# Shaping a minibinder to a POTRA domain-containing protein

The surface this binder covers consists of a helix and several neighboring strands. The strands offer mostly aliphatic and aromatic side chains, while the helix mixes nonpolar groups with arginine, aspartate and histidine. The target is a POTRA domain-containing protein from Phenylobacterium sp., possibly one domain of it, and the binder has 79 residues. All structures and binding outcomes here are computed predictions, with no experimental measurement behind them.

Target sequence: MRRRLLITALAMLLAAGPAQAAGAPKKAEDKAASAHVDIAPVALPVVVKGQIVNYIFVGVRLNLSPMANVQKLREQEPFFRDALVRAAHRQPFTKADDYLVIDEARLKAVMLKEGVRIGGKDVQSVAVLSQTPKRRTGVPKPPTS

Starting binder sequence: EDFDSEFFEIPEFPDYTVYGDRFPDDDGNTIIVFQYGLPPPEDLIDEVFEKAKEIFREKYPDKDYKIINEKELKELLFA

This is the structural model for those sequences.
Amino acid sequence: MRRRLLITALAMLLAAGPAQAAGAPKKAEDKAASAHVDIAPVALPVVVKGQIVNYIFVGVRLNLSPMANVQKLREQEPFFRDALVRAAHRQPFTKADDYLVIDEARLKAVMLKEGVRIGGKDVQSVAVLSQTPKRRTGVPKPPTS
Amino acid sequence: EDFDSEFFEIPEFPDYTVYGDRFPDDDGNTIIVFQYGLPPPEDLIDEVFEKAKEIFREKYPDKDYKIINEKELKELLFA
């Protein structure tokens, strides 16, 4: 039996089509996606009145210039992570109005500056990929104002 | 700005630093969450954690807080 008959069931193998589609769109996606460094999710403290009231597990992406040496910058991931953890302990990314998430705007600004300091001008922007609170209930509500 | 967190340097592993964060568990008891700055490689992470715990215990011999790392904190999140 020829392998072409198994591949001819591609219309019926749309569930298996991921292998074929993964080849082509994965290649294009890999080129675009290869221009980034991801920091593995890290727990960041939410601090209210000097007390930690939550941890938010935050995934961060540093987007790179298309001309970047991506492999070299990915080897720097531990130092980007170190900078994030230090920044979060120096001034926590607490939102005044929601303790289930971090202050994304300030995190992006801080980490763009740190990313450029460590990785150079090829670090172009920062994205927050995920936020997962340790506590979803029992967290103090911020004051309404 | 100041909150219940403390920076620890580990003499045997000077490149790997740890924050010891005071965090109340679900019962209101204080636990210590160790969070790495520069994360240790996989083959050293347990030794770094054990050394960090030793330093904490020597500094605070009268405190018997439960000490967990970020991996254990994640497991509590998804338990």

Each mutant is compared with the parent sequence, the best design up to that point. Mutations are always in the binder, and their partners across the interface are identified as target residues.

## 1. R22K + L38K

Binder Arg22 grazes target Ile52. Leu38, in a loop, rests against Pro78, Phe79 and Asp82 of the target helix, with a backbone hydrogen bond to Asp82.

R22K + L38K likely leaves complex formation unaffected, and the parent sequence stays. Lys38 loses the hydrogen bond but keeps the packing, presumably because lysine's hydrocarbon stem can substitute for leucine. Lys22 remains peripheral.

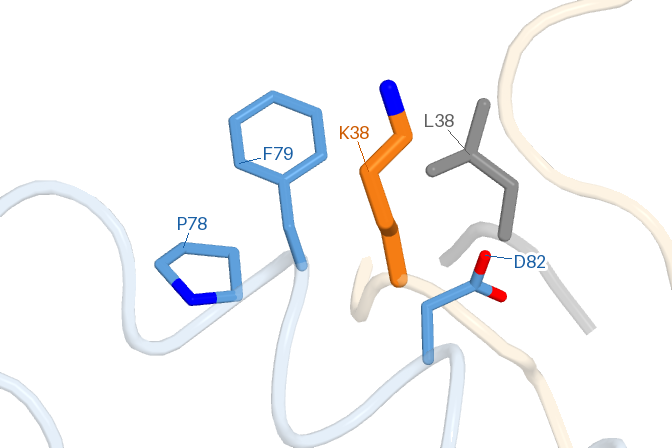
L38K beside target Pro78, Phe79 and Asp82, with the old side chain gray, the new one orange and target residues blue. The close-ups each come from a single predicted structure, whose polar contacts are dashed; the description keeps to bonds found in a majority of the models.

## 2. F23R + E70L

Binder Phe23 lies against target Ile52, Asn54, Tyr55, Lys134 and Arg135. Glu70 contacts target Val42 and Ala43, hydrogen-bonds to the Ala43 backbone and forms a salt bridge with Arg81.

In the model, this pair is strongly unfavorable to binding and is discarded. No reliable complex emerges. Arginine brings positive charge toward basic residues, and leucine cannot make glutamate's polar bonds, so either could be responsible.

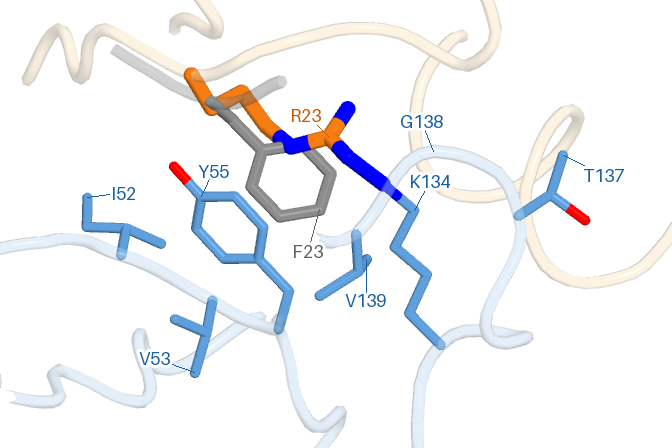
F23R with target residues including Ile52, Tyr55 and Lys134.

## 3. D21R + L38S

Binder Asp21 sits against target Ile52 and Tyr55 and hydrogen-bonds to Tyr55 and His89. Leu38 covers target Pro78, Phe79 and Asp82.

The mutant is predicted to be much the weaker binder and is dropped. Its placement on the target is uncertain. Arginine probably suits the site poorly, being long and a hydrogen-bond donor where aspartate is short and an acceptor, though serine also removes nonpolar surface.

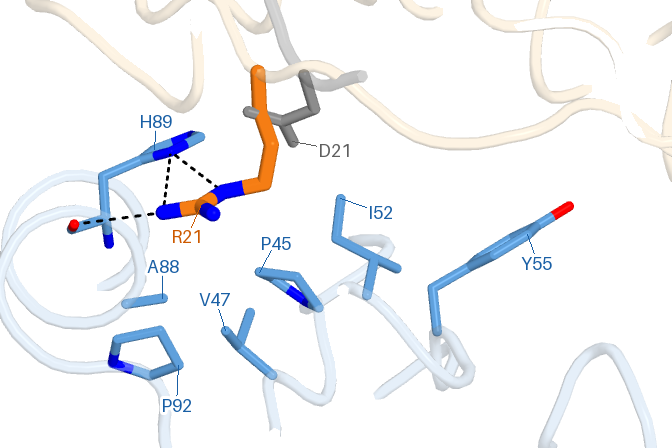
D21R among target residues including Ile52, Tyr55 and His89.

## 4. L38A + L76A

Binder Leu38 meets the target helix around Pro78, and Leu76 leans on target Lys134.

With both alanines in place, the modelled binder underperforms the parent sequence, which is retained. Ala38 only brushes target Pro78 and Asp82, and Ala76 has no lasting partner. Trimming both leucines plausibly costs too much buried surface, but their shares cannot be separated.

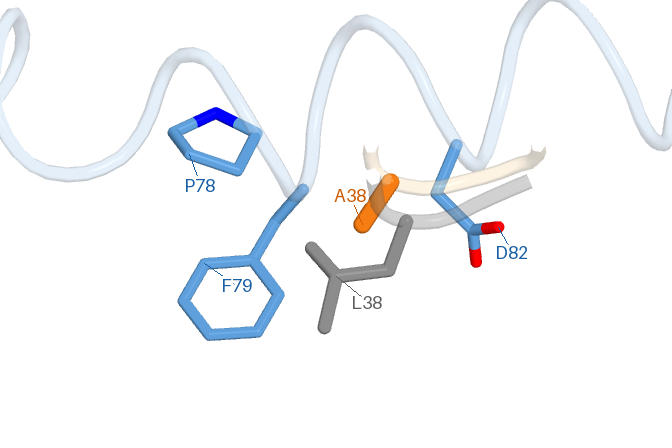
L38A beside target Pro78, Phe79 and Asp82.

## 5. S5P + D21H

Binder Ser5, in the first strand, makes slight contact with target His89. Asp21 hydrogen-bonds to that histidine and to target Tyr55.

If these mutations are introduced, binding is expected to weaken sharply, so neither is kept. The model finds no dependable arrangement. Proline may disrupt the strand by removing a backbone NH, and a histidine ring may be too bulky for the aspartate's place.

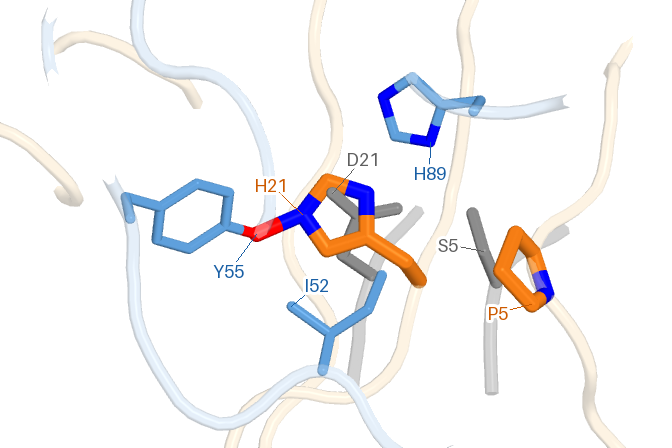
D21H and S5P with target Ile52, Tyr55 and His89.

## 6. E70D + L73F

Both positions lie in the binder's second helix. Glu70 reaches target Val42, Ala43 and Arg81, while Leu73 nestles against target Tyr55, Phe57 and Lys134.

The prediction is much poorer binding, and the parent sequence stands. The binder shifts, Asp70 loses stable contact, and Phe73 lies against target Ala43 and Tyr55. Binder Val33 also leaves target Tyr55. A shorter acid and a larger hydrophobe preserve chemical character but apparently spoil the fit.

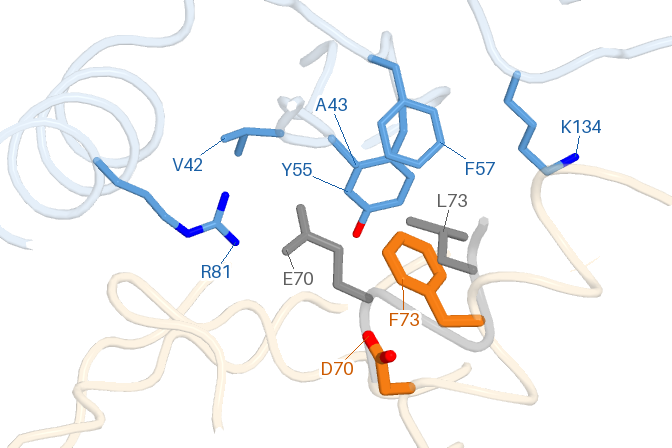
L73F and E70D with target residues including Ala43, Tyr55, Phe57 and Arg81.

## 7. F7M + L38V

Binder Phe7 skims target Arg86, and Leu38 spans target Pro78, Phe79 and Asp82.

F7M + L38V likely has no appreciable effect on complex formation and is not adopted. Met7 makes no persistent contact, and Val38 retains only target Asp82. Full coverage of Pro78 and Phe79 therefore seems dispensable, so its loss is unlikely to be the whole explanation for L38A + L76A.

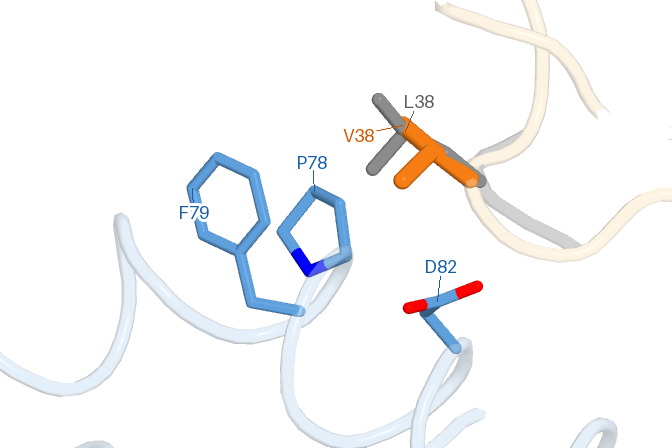
L38V beside target Pro78, Phe79 and Asp82.

## 8. D4H + P39A

Binder Asp4 shares a backbone hydrogen bond with target Gly50. Pro39 rests on target Pro78 and Arg81.

Placed in the parent sequence, the pair appears unfavorable to binding in the model and is set aside. Ala39 loses contact, and His4 trades the hydrogen bond for packing against target Val47 and Ile52. Binder Phe3 meanwhile leaves target Pro45, Ile52 and Pro92, suggesting that histidine displaces a well-seated neighbor.

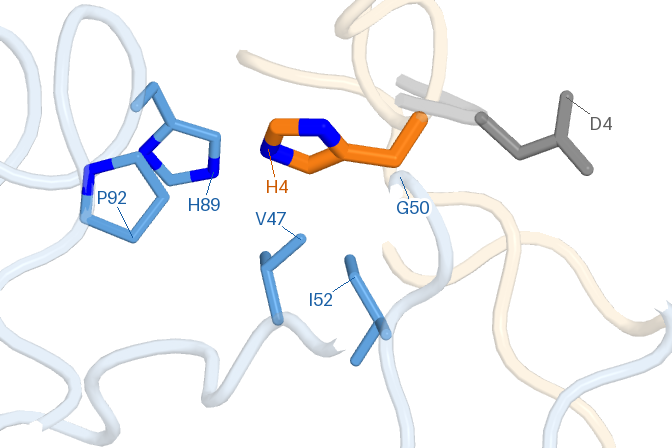
D4H with target Val47, Gly50, Ile52, His89 and Pro92.

## 9. S5H + G37D

Binder Ser5 lies at the edge of target His89, and the backbone of Gly37 hydrogen-bonds to target Arg81.

This mutant is computed to be a far weaker binder and is rejected. It has no well-defined position on the target. Replacing glycine may strain the loop or bring an acid too near target Asp82, although a contribution from His5 cannot be excluded.

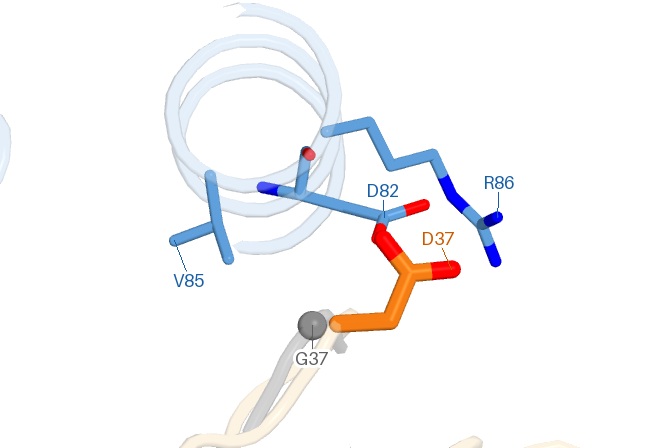
G37D laid onto the parent's pose, with target Asp82, Val85 and Arg86.

## 10. D4L + V33A

Binder Asp4 bonds through its backbone to target Gly50, while Val33, in the third strand, abuts target Tyr55.

With D4L + V33A, predicted binding falls far short of the parent sequence, which remains. No trustworthy complex forms in the model. Leucine might disturb the amino-terminal loop, and alanine both offers the tyrosine less surface and favors strands less than valine does.

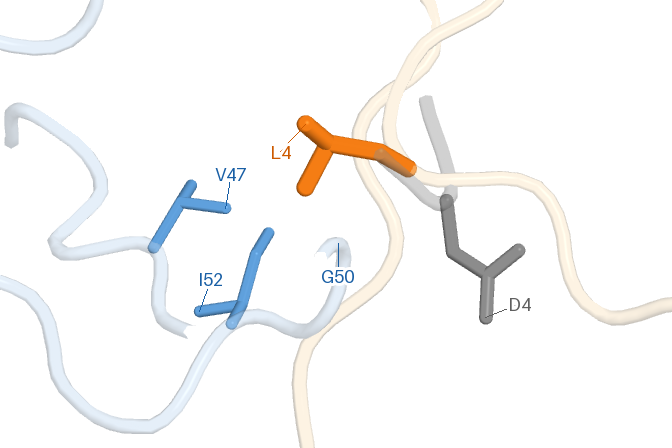
D4L with target Val47, Gly50 and Ile52.

## 11. F7E + R22K

Both binder residues are marginal to the interface, Phe7 brushing target Arg86 and Arg22 brushing target Ile52.

If both mutations are made, binding is predicted to improve, and this mutant becomes the parent sequence. The new side chains remain marginal, but the hydrogen bond to target Arg86 passes from binder Thr17 to Tyr19. Glutamate may complement the arginine's charge at a distance. R22K gave no gain alongside L38K, which hints at F7E without isolating it.

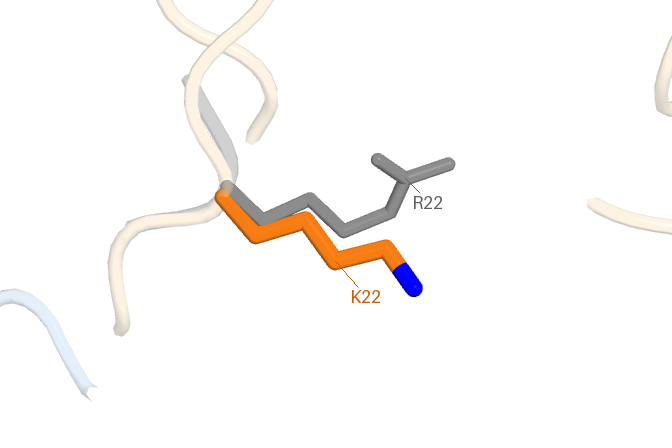
R22K, with no target residue close enough to be drawn.

## 12. E1Y + D2A

At the binder's amino terminus, Glu1 lightly contacts target Arg90, and Asp2 lightly contacts target Gly50.

The computed result is poorer binding, so the parent sequence is kept. Tyr1 settles against target His89, and Ala2 stays near Gly50. The added contact does not explain the decline, but removing acids near a basic surface might.

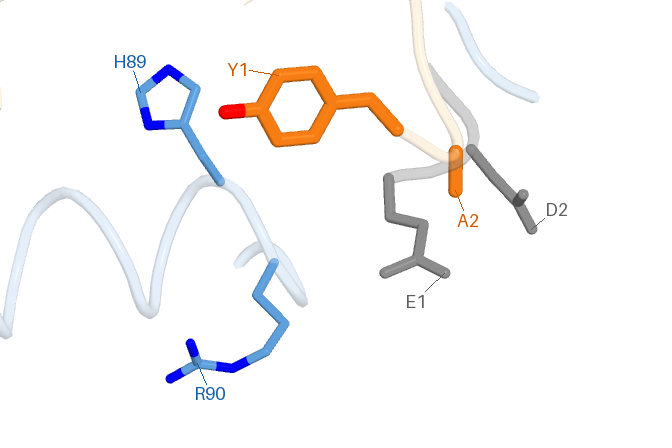
E1Y and D2A with target His89 and Arg90.

## 13. D2M + L73K

Binder Asp2 borders target Gly50, and Leu73 fits against target Tyr55, Phe57 and Lys134.

D2M + L73K likely disfavors complex formation strongly and is discarded. Met2 remains peripheral, whereas Lys73 loses stable contact and binder Phe78 leaves target Thr132. The more plausible cause is a positive charge placed on an aromatic patch beside another lysine, though the lost acid may contribute.

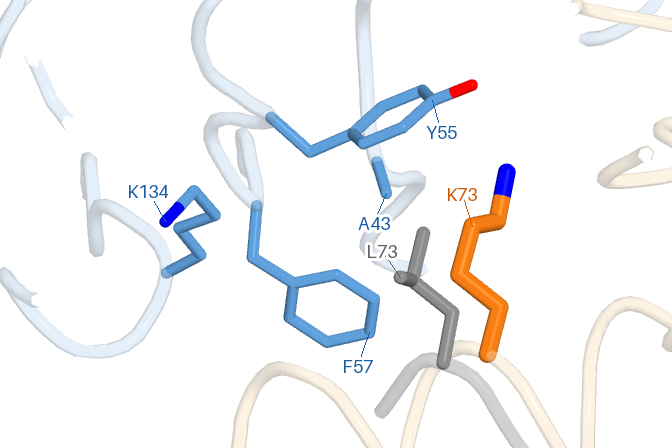
L73K with target Ala43, Tyr55, Phe57 and Lys134.

## 14. F8L + P39M

Binder Phe8 has no regular partner on the target, while Pro39 lies against target Pro78 and Arg81.

The model finds this pair favorable to binding, and it joins the parent sequence. Leu8 still makes no steady contact, and Met39 merely grazes target Arg81. The hydrogen bond to target Arg86 returns from binder Tyr19 to Thr17. These contacts do not explain the gain, which may arise within the binder's own fold.

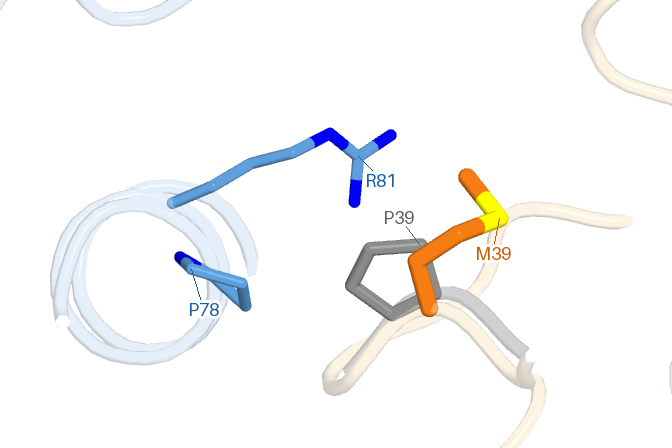
P39M beside target Pro78 and Arg81.

## 15. V33P + K74R

Binder Val33 touches target Tyr55, and Lys74 lies along target Phe57.

The mutant is predicted to bind far more weakly and is dropped. The binder moves, and neither new residue holds a contact. Binder Asp21 loses its bond to target His89, and Leu73 leaves target Tyr55. Proline within a strand is the likelier culprit, since it interrupts the backbone hydrogen bonding of a sheet.

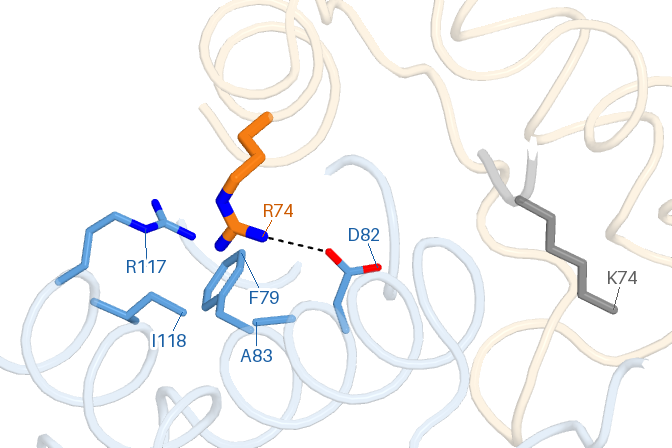
K74R with the parent binder laid onto the mutant's pose, showing target Phe79, Asp82, Ala83, Arg117 and Ile118.

## 16. D21N + L38K

Binder Asp21 contacts target Ile52 and hydrogen-bonds to Tyr55 and His89. Leu38 covers target Pro78, Phe79 and Asp82.

With D21N + L38K, the modelled binder matches the parent sequence, which stays. Asn21 preserves the hydrogen bonds, and Lys38 keeps leucine's contacts, including the backbone bond to target Asp82. Set beside the arginine and histidine mutants, this suggests that position 21 needs compact hydrogen-bonding geometry more than negative charge.

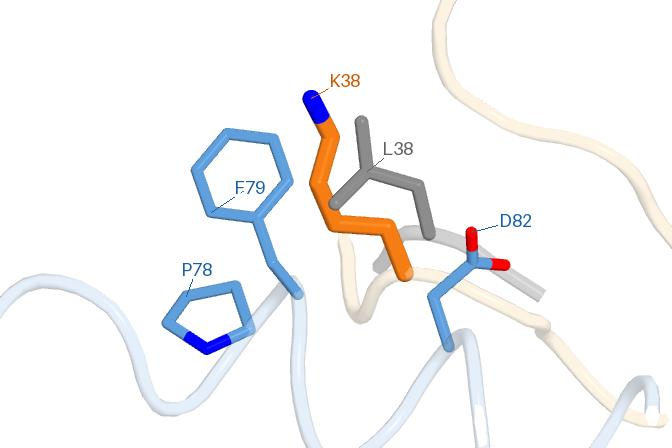
L38K beside target Pro78, Phe79 and Asp82.

## 17. D26Q + F78M

Binder Asp26, in a loop, has no stable target partner. Phe78, near the carboxyl terminus, lies on target Phe57 and Thr132.

If these mutations are introduced, binding is expected to stay about the same, and they are not carried forward. Gln26 just reaches target Arg136, and Met78 turns to target Lys134. This edge of the interface apparently accommodates alternative packing.

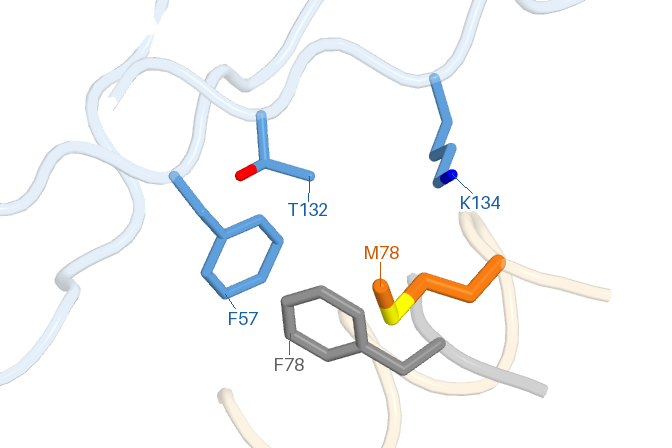
F78M with target Phe57, Thr132 and Lys134.

## 18. D4E + F23Y

Binder Asp4 makes its backbone bond to target Gly50, and Phe23 covers target Ile52, Asn54 and Tyr55.

Predicted binding is essentially unaffected, and the parent sequence stands. Glu4 exchanges the bond for contact with target Val47, while Tyr23 keeps target Ile52 and Tyr55. The Gly50 bond thus seems dispensable. Retaining an acid and an aromatic ring may be what separates this mutant from earlier ones at these positions.

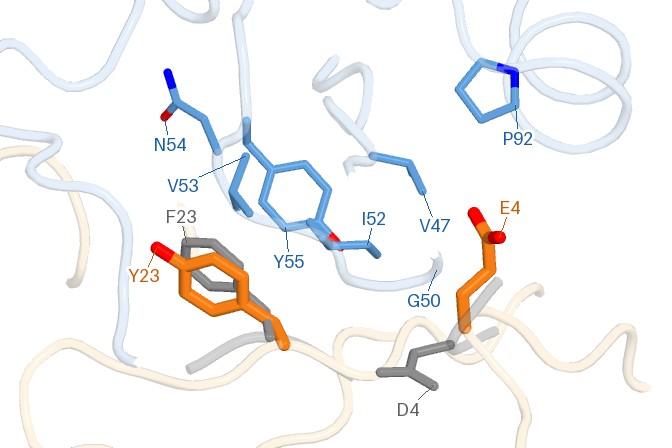
F23Y and D4E with target residues including Val47, Gly50, Ile52 and Tyr55.

## 19. V33H + Y36F

Binder Val33 abuts target Tyr55, and the backbone of Tyr36 hydrogen-bonds to target Arg81.

V33H + Y36F likely leaves complex formation unchanged and is not adopted. His33 both packs against and hydrogen-bonds to target Tyr55, so it may supply the bulk alanine lacks without proline's backbone penalty. Phe36 keeps the backbone bond, which needs no hydroxyl. The salt bridge from binder Glu70 to target Arg81 disappears without evident net cost.

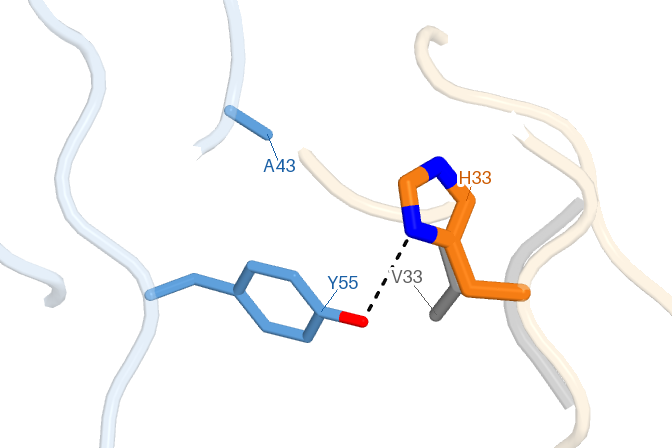
V33H with target Ala43 and Tyr55.

## What the predictions favor

The best design carries F7E + F8L + R22K + P39M. It is predicted to bind better than the starting design, with a confidently modelled interface.

Final binder sequence: EDFDSEELEIPEFPDYTVYGDKFPDDDGNTIIVFQYGLMPPEDLIDEVFEKAKEIFREKYPDKDYKIINEKELKELLFA

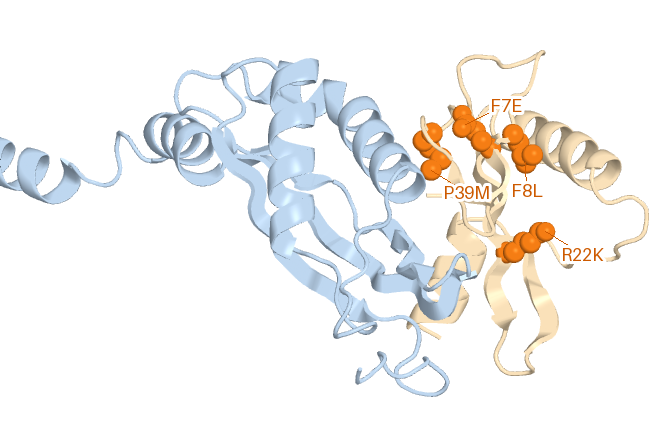
The final complex, with the target pale blue, the binder pale orange and side chains that differ from the start shown as orange spheres.

Because every mutant changes a pair of residues, preferences at single positions remain inferences. The predicted gains come from peripheral changes that leave the center of the interface intact.

On the target's strands, the predictions favor close packing around Ile52, Tyr55 and Phe57. Binder position 21 suits a small hydrogen-bonding residue, aspartate or asparagine, between target Tyr55 and His89. Position 23 suits phenylalanine or tyrosine, position 33 valine or histidine, and position 73 leucine. Binder Phe3, never mutated, fills the patch around target Pro45, Val47 and Pro92.

Along the target helix, binder Tyr19 covers Val85, Arg86 and His89, and the backbone at binder positions 36 to 38 bonds to Arg81 and Asp82. Glycine is the safest choice at binder position 37, while position 38 accepts leucine, lysine or valine. Glutamate is favored at position 70, although its salt bridge alone does not explain why.

The predictions argue against proline in the binder's strands, bulky residues at position 21, positive charge at 23 or 73, and stripping acids from the amino terminus. A new contact is not enough to recommend a mutation, since it can come at the expense of a neighbor's fit or of complementary charge.